Interviewer: A phenylalanine in a loop of the target, a SnoaL-like domain-containing protein from Elstera, meets two helices of this minibinder.

The target sequence is MTSVPPIDPFQRYLENLTAETVPHLAELVAGDVRFIDPFHDVSGIAATERVFAAIFVSLKNVRFTVIDKAWSGNAWYLRWRFEAERPQGGQILAFDGMSELYFDADNRVRLYRDHWDAATGFYEKLPVLGWVLRLLRRKIASAA

The starting binder is QSQFKRNALAVVVAAKAQVEAAKADGDSDEEEIKELEEIVKKLVKAVDDGDPNKVLQLFFELI

This is the structural model for those sequences.
């Protein structure tokens, strides 16, 4: 018997996430959950739900697909692909990320850290400008 | 150092560069450039206000 917290409910929540199911997060996380991503460091269920709800303000057909998952002995790591349609043009926005999840004694997520890159992914989608910014990053790195 | 501030400022820099690229492109019209400039103004305000949900929403409008 291991003490590995069950991950399947969280995976199902993420893979079936819609604007209407955002509040079901309350069934999976501690009341004082801390959520961290590139723009956020918030605590509590209500604040975290507002972050998730914000995804659906700007995007359509949001879908997370869990590609791989691993228990480290201390945390669950879920690697996922995010896909959505932009509000204009119908172009697909897609990127990969990873959720780092720490559970409490009641098997609720207490620390929820999402890893994805807002700046590098954005720059690499700009054709000519991407080349210029890559050159600039090399100059900034060498000055350090 | 705050991860929000670092990442949000990087997005501002990229968005401003996108506006300048559109101005340099002879095929972009004035209304398209104006729309981008208004998004960048809102983004700068959202960063100054410390409003990460708004930064996220505006980020998705740009990419």
């Amino acid at each position: 018997m291991t003490s590995v917290p069950p991950i399947d409910p969280f995976q199902r929540y993420l893979e079936n996430l819609t604007a209407e199911t955002v509040p079901h997060l309350a069934e999976l996380v501690a009341g004082d959950v801390r959520f961290i991503d590139p723009f956020h460091d918030v605590s509590g269920i209500a604040a975290t739900e507002r972050v998730f709800a914000a995804i659906f303000v700007s995007l359509k057909n949001v879908r997370f697909t869990v590609i791989d998952k691993a228990w480290s002995g201390n945390a669950w790591y879920l690697r996922w692909r995010f896909e959505a349609e932009r509000p204009q043009g119908g172009q697909i926005l897609a990127f990969d990320g990873m959720s780092e999840l720490y559970f409490d004694a009641d098997n609720r997520v207490r620390l929820y850290r999402d890893h994805w890159d807002a700046a590098t992914g954005f720059y690499e989608k700009l054709p000519v400008l991407g080349w210029v910014l890559r050159l600039l990053r090399r100059k900034i790195a060498s000055a350090a | 150092q705050s991860q929000f501030k670092r990442n949000a400022l990087a997005v501002v820099v990229a968005a401003k560069a996108q506006v300048e690229a559109a101005k340099a492109d002879g095929d972009s019209d004035e209304e398209e450039i104006k729309e981008l400039e208004e998004i960048v103004k809102k983004l700068v305000k959202a960063v100054d206000d410390g409003d990460p949900n708004k930064v996220l929403q505006l980020f998705f409008e740009l990419i």

What surrounds that ring?

Designer: It is the target's Phe39, flanked by Pro38 and His40, and the binder's first and third helices close around it. The structures and binding effects discussed here are predictions from a model, with no experiment behind them. Each variant is compared with the template, the best design so far.

Interviewer: Take Q57D. In the binder's third helix, Gln57 touches the target's Ala54 and Val57 and makes a backbone hydrogen bond with its Ser58.

Designer: Computed binding goes down, and no reliable bound arrangement emerges. A short, charged aspartate may be a poor neighbour for that nonpolar patch.

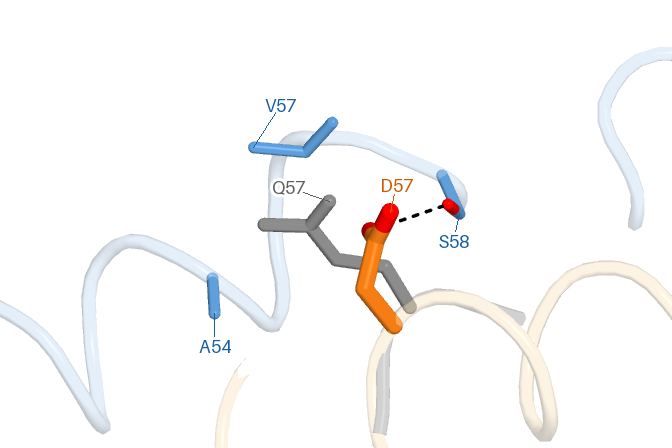
Q57D beside the target's Ala54, Val57 and Ser58, with the old side chain gray, the new one orange and target residues blue. These views use one predicted model apiece and draw its polar contacts as dashes; a bond that most other predictions lack is treated as absent in the text.

Interviewer: And L56M? Leu56, in the same helix, lies against the target's Phe39, His40 and Trp116.

Designer: It is predicted to strengthen binding and becomes the template. Methionine keeps Phe39 and His40 and trades Trp116 for Ala54 and Ile55, although the bond to Ser58 disappears. Its flexible, unbranched chain probably follows this surface more closely.

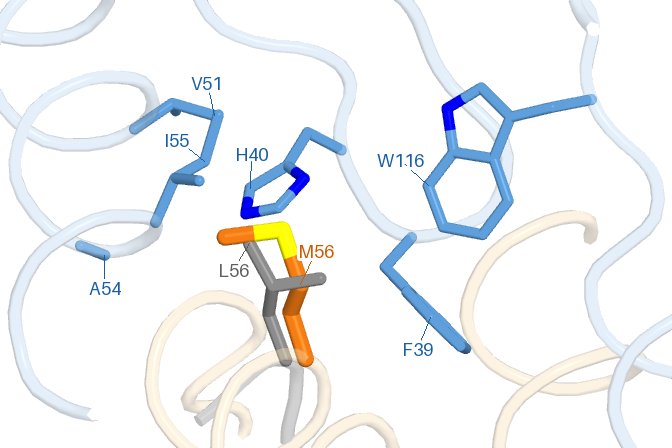
L56M among the target's Phe39, His40, Ala54, Ile55 and Trp116.

Interviewer: I63A shortens the binder's last residue, which touches the target's Leu93 and Phe122 and has a backbone hydrogen bond with Arg86.

Designer: Computed binding holds level. Alanine loses the nonpolar contacts but keeps that bond and adds another with the target's Lys125. Small packing gains elsewhere may also compensate.

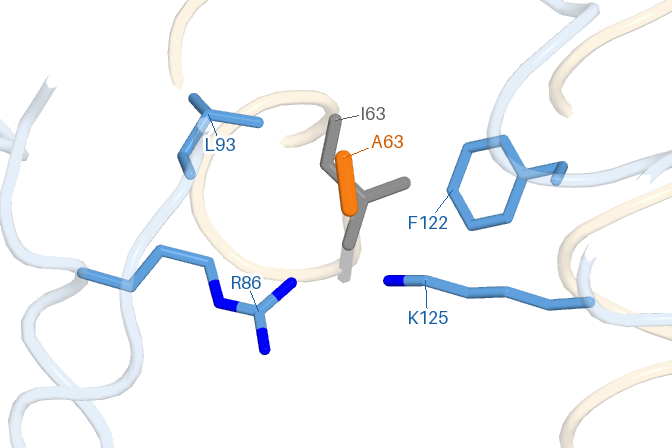
I63A near the target's Arg86, Leu93, Phe122 and Lys125.

Interviewer: What about F60Y? The binder's Phe60 sits among the target's Leu59, Leu93, Phe95 and Trp116.

Designer: This variant is far inferior by the score, with no dependable placement on the target. The pocket is hydrophobic, and the added hydroxyl presumably finds neither room nor a partner.

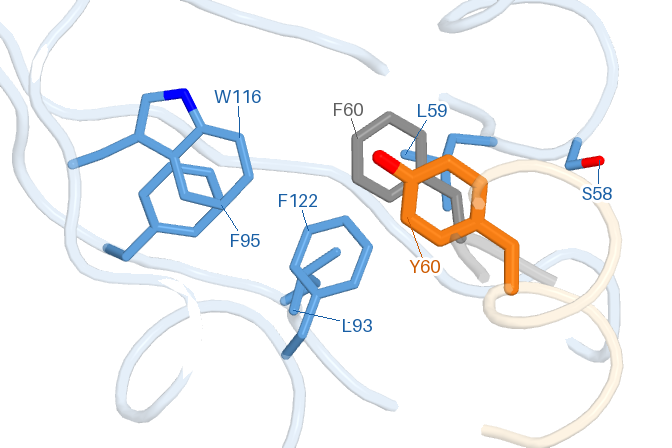
F60Y with the target's Leu59, Leu93, Phe95 and Trp116.

Interviewer: A8F puts a ring in the first helix, where Ala8 only grazes the target's Phe39.

Designer: It is predicted to diminish binding greatly. The ring reaches Phe39 and the binder's Phe4 gains contacts, but Met56 loses Phe39 and Gln3 loses its hydrogen bond to the target's Asp37 backbone. The bulk seems to displace better interactions.

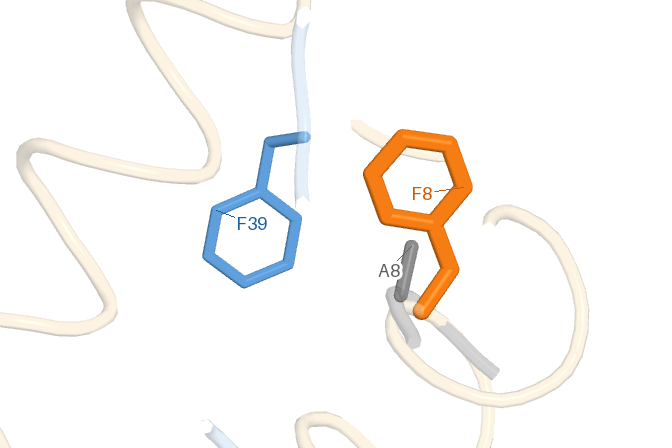
A8F beside the target's Phe39.

Interviewer: How does V11L fare? Val11, a turn further along, rests on the target's Phe39.

Designer: Predicted binding is essentially unchanged. Leucine touches the target's Phe122 instead, apparently an even exchange of aromatic partners.

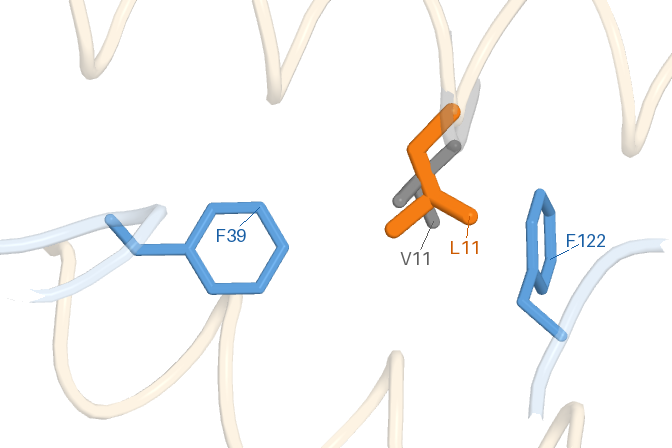
V11L with the target's Phe39 and Phe122.

Interviewer: And A14I, where the binder's Ala14 meets the target's Phe122 and Tyr123?

Designer: The two are comparable by the score. Isoleucine retains only Phe122, so the extra size seems to buy nothing.

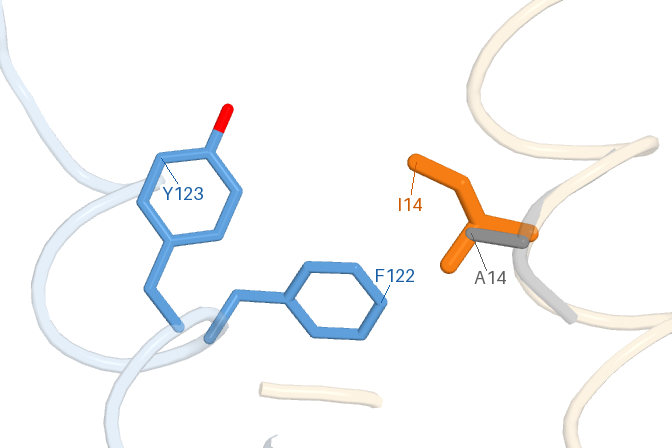
A14I by the target's Phe122 and Tyr123.

Interviewer: L62A trims a leucine in the third helix that leans on the target's Phe122.

Designer: That variant is predicted to bind more weakly. Alanine makes a backbone hydrogen bond with the target's Lys125, which probably cannot repay the lost hydrophobic cover on Phe122.

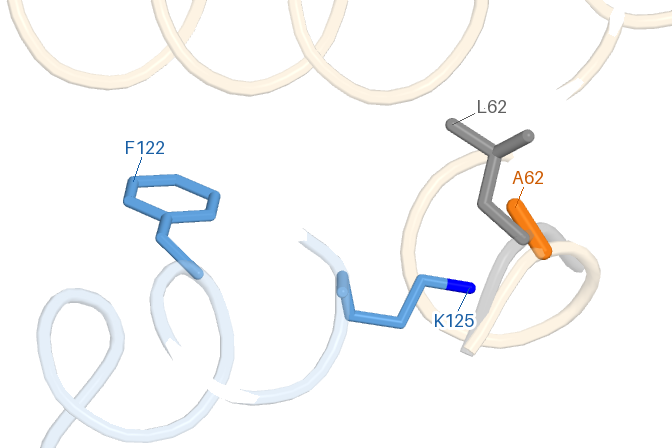
L62A near the target's Phe122 and Lys125.

Interviewer: Consider F59I+F60M. The binder's Phe59 contacts the target's Phe39 and Ala118, while Phe60 fills the pocket by Trp116.

Designer: Computed binding goes down sharply, and the pose becomes uncertain. Both replacements are hydrophobic, which suggests that ring shape matters, though their separate effects are unknown.

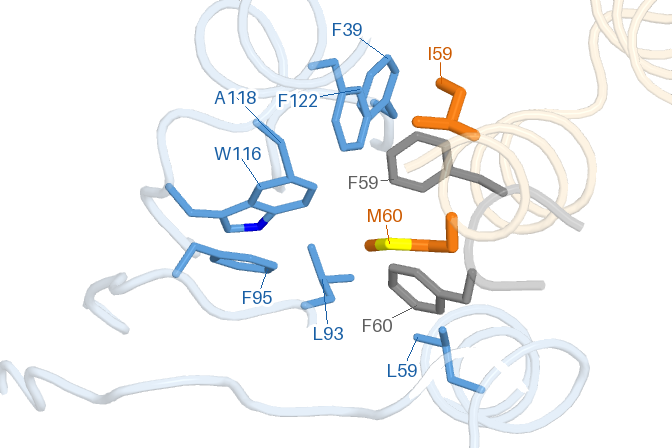
F59I+F60M with the target's Phe39, Leu93, Phe95, Trp116 and Ala118.

Interviewer: What does A21Y do? The binder's Ala21 has no persistent contact with the target.

Designer: It makes no real difference to predicted binding. Tyrosine reaches the target's Trp131, but that contact may be too peripheral to count.

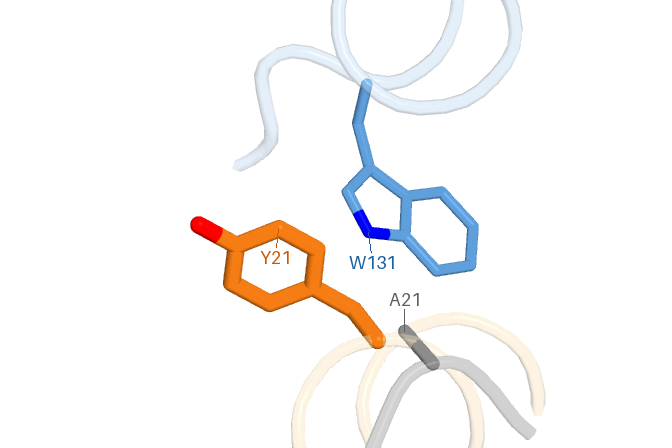
A21Y near the target's Trp131.

Interviewer: Q3R changes the binder's Gln3, which touches the target's Pro38 and hydrogen-bonds to its Asp37 backbone.

Designer: Computed binding stays about the same. Arginine gives up both contacts and approaches the target's similarly charged Arg113. Perhaps this end of the helix is exposed enough to tolerate that.

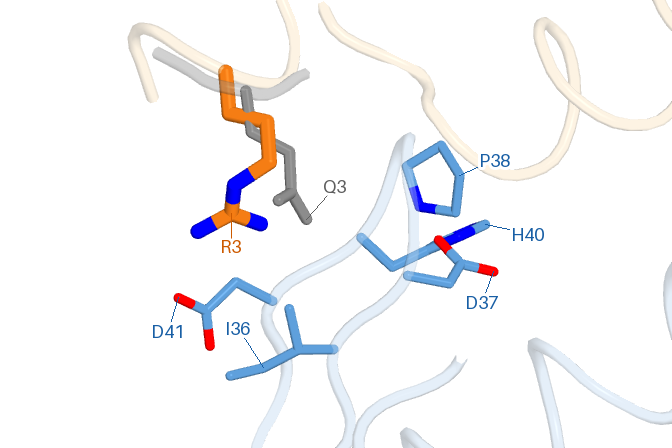
Q3R alongside the target's Asp37, Pro38, His40 and Asp41.

Interviewer: And Q3M+F60Y, altering both that glutamine by the target's Pro38 and the ring in its hydrophobic pocket?

Designer: The pair is predicted to weaken binding severely, and no convincing pose forms. F60Y does the same alone, so it is probably sufficient to explain this.

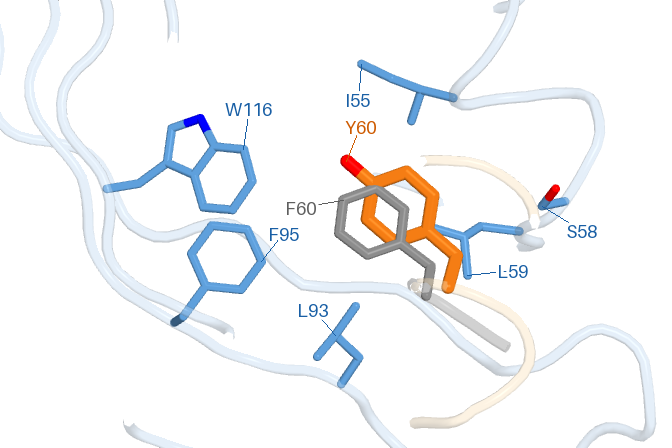
F60Y, from Q3M+F60Y, amid the target's Leu59, Leu93, Phe95 and Trp116.

Interviewer: Take Q18W+P52F. The binder's Gln18 brushes the target's Phe122 and Leu126, and Pro52, early in the third helix, sits on Phe39 and His40.

Designer: It is inferior by the score. Tryptophan packs against Phe122, Lys125 and Leu126, but Phe52 has only a backbone hydrogen bond with His40. The binder's Phe4 gains contacts while Gln3 loses its bond. Losing the proline's fit may be the cost, but neither replacement is isolated.

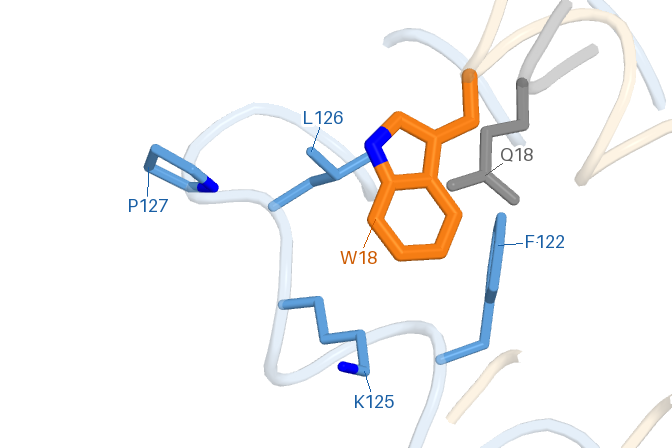
Q18W, from Q18W+P52F, with the target's Phe122, Lys125 and Leu126.

Interviewer: E61Q removes a charge from the third helix, where Glu61 only skims the target's Ser58 and Arg86.

Designer: Computed binding goes up, and this becomes the template, with Met56 retained. Glutamine skims the same residues plus the target's Gln88. Such faint contacts don't explain the gain.

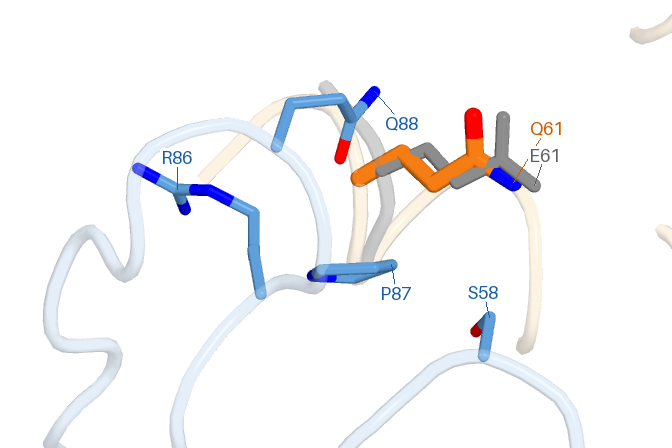
E61Q near the target's Ser58, Arg86 and Gln88.

Interviewer: What of P52Y+M56G? Both binder residues touch the target's Phe39 and His40, and Met56 also reaches Ala54 and Ile55.

Designer: This one is predicted to bind much more weakly, without a trustworthy pose. Glycine likely leaves a cavity and loosens the helix, and tyrosine may crowd the target's loop. Either could be responsible.

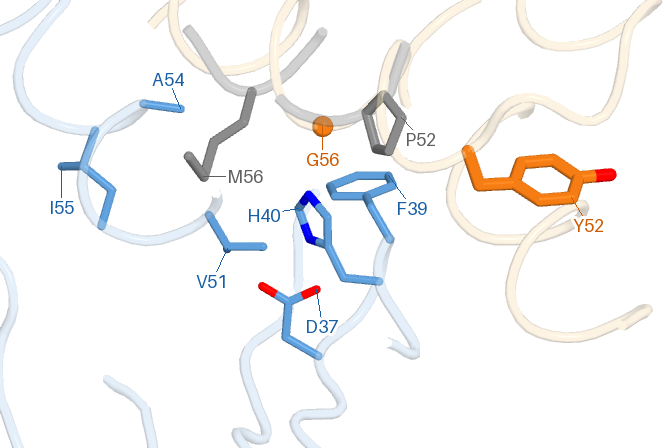
P52Y+M56G with the target's Phe39, His40, Ala54 and Ile55.

Interviewer: F60W enlarges the ring that lies among the target's Leu59, Leu93, Phe95 and Trp116.

Designer: Computed binding goes down steeply. Tryptophan keeps Leu59 and Leu93 and adds a backbone hydrogen bond with Arg86, but misses Phe95 and Trp116 and takes over Ile55 from the binder's Met56. Taken with the other replacements here, this suggests a pocket closely fitted to phenylalanine.

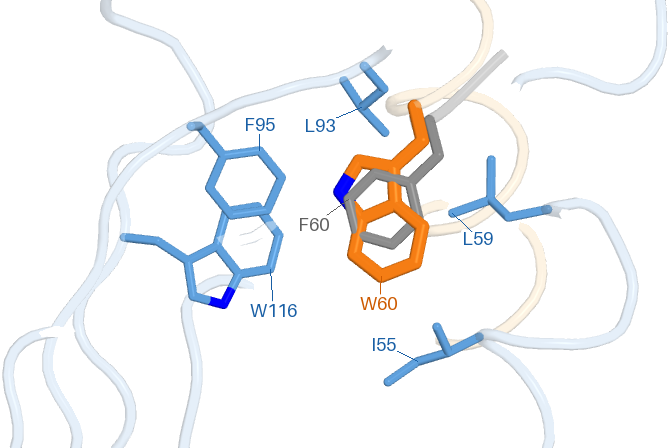
F60W among the target's Ile55, Leu59, Leu93, Phe95 and Trp116.

Interviewer: How about F4P+V44E? The binder's Phe4 touches the target's Phe39, while Val44, in the second helix, has no lasting target contact.

Designer: Together they are predicted to boost binding, and both join the template. Pro4 contacts Phe39 and His40, the binder's Pro52 lets go of Phe39, and Glu44 stays clear of the target. Proline may suit the start of the helix, or glutamate may help the fold, but the credit can't be divided.

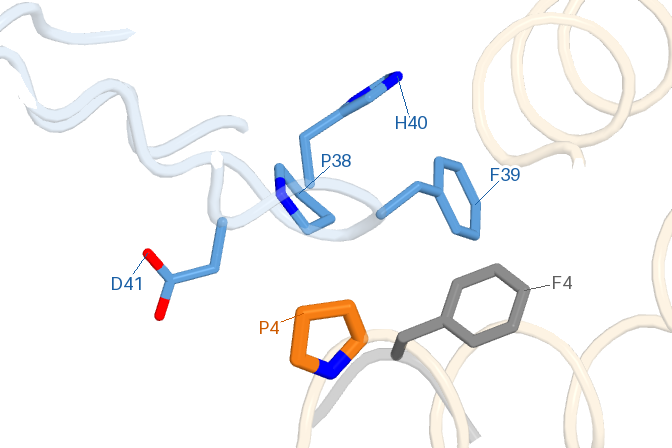
F4P, from F4P+V44E, beside the target's Pro38, Phe39, His40 and Asp41.

Interviewer: And Q18N? In this template, Gln18 rests against the target's Leu126.

Designer: Predicted binding hardly moves, so glutamine stays. Asparagine touches Leu126 and Pro127, and this edge position seems to accept either amide.

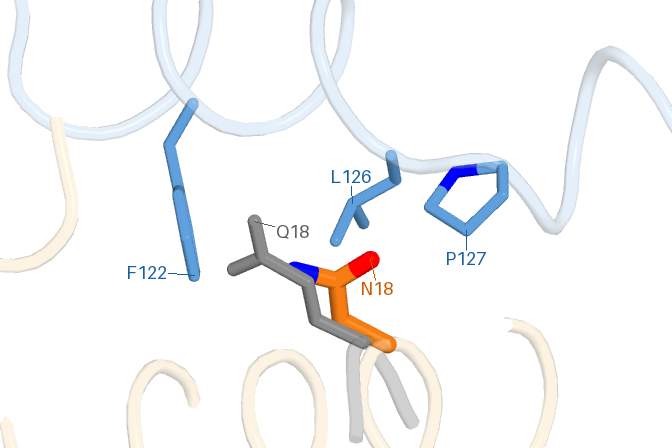
Q18N near the target's Phe122, Leu126 and Pro127.

Interviewer: Which design comes out best overall?

Designer: The one carrying F4P+V44E+L56M+E61Q. It is far superior to the start by the score, and its interface is predicted with confidence.

Its sequence is QSQPKRNALAVVVAAKAQVEAAKADGDSDEEEIKELEEIVKKLEKAVDDGDPNKVMQLFFQLI

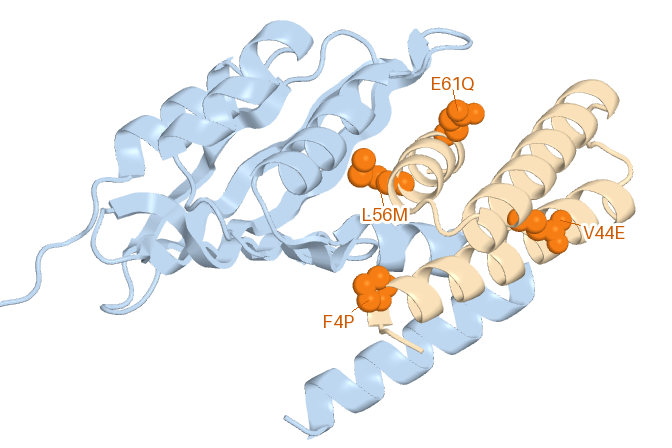
The final complex, with the target pale blue, the binder pale orange and side chains that differ from the start as orange spheres.

Interviewer: So what does this target want from a binder?

Designer: The predictions favor a closely fitted hydrophobic face. The binder's Phe60 fills the pocket formed by the target's Leu59, Leu93, Phe95 and Trp116, with Phe59 spanning Phe39 and Phe122. A flexible methionine suits position 56, and leucine at 62 covers Phe122.

Around the target's Phe39 and His40, the favored design uses compact side chains: Pro4, Val11, Pro52 and Val55. Its Asn7 and Asn53 supply hydrogen bonds to the target's Pro38 backbone and His40. Glutamine is preferred to the acids tried at 57 and 61, while binder positions 3, 11, 14, 21 and 63 tolerate some change.

The predictions argue against a hydroxyl or larger ring at 60, a bulky ring at 8, trimming Leu62, and replacing Phe59 and Phe60, or Pro52 and Met56, together. Extra contacts appear to offer little when they disturb the packing at the centre.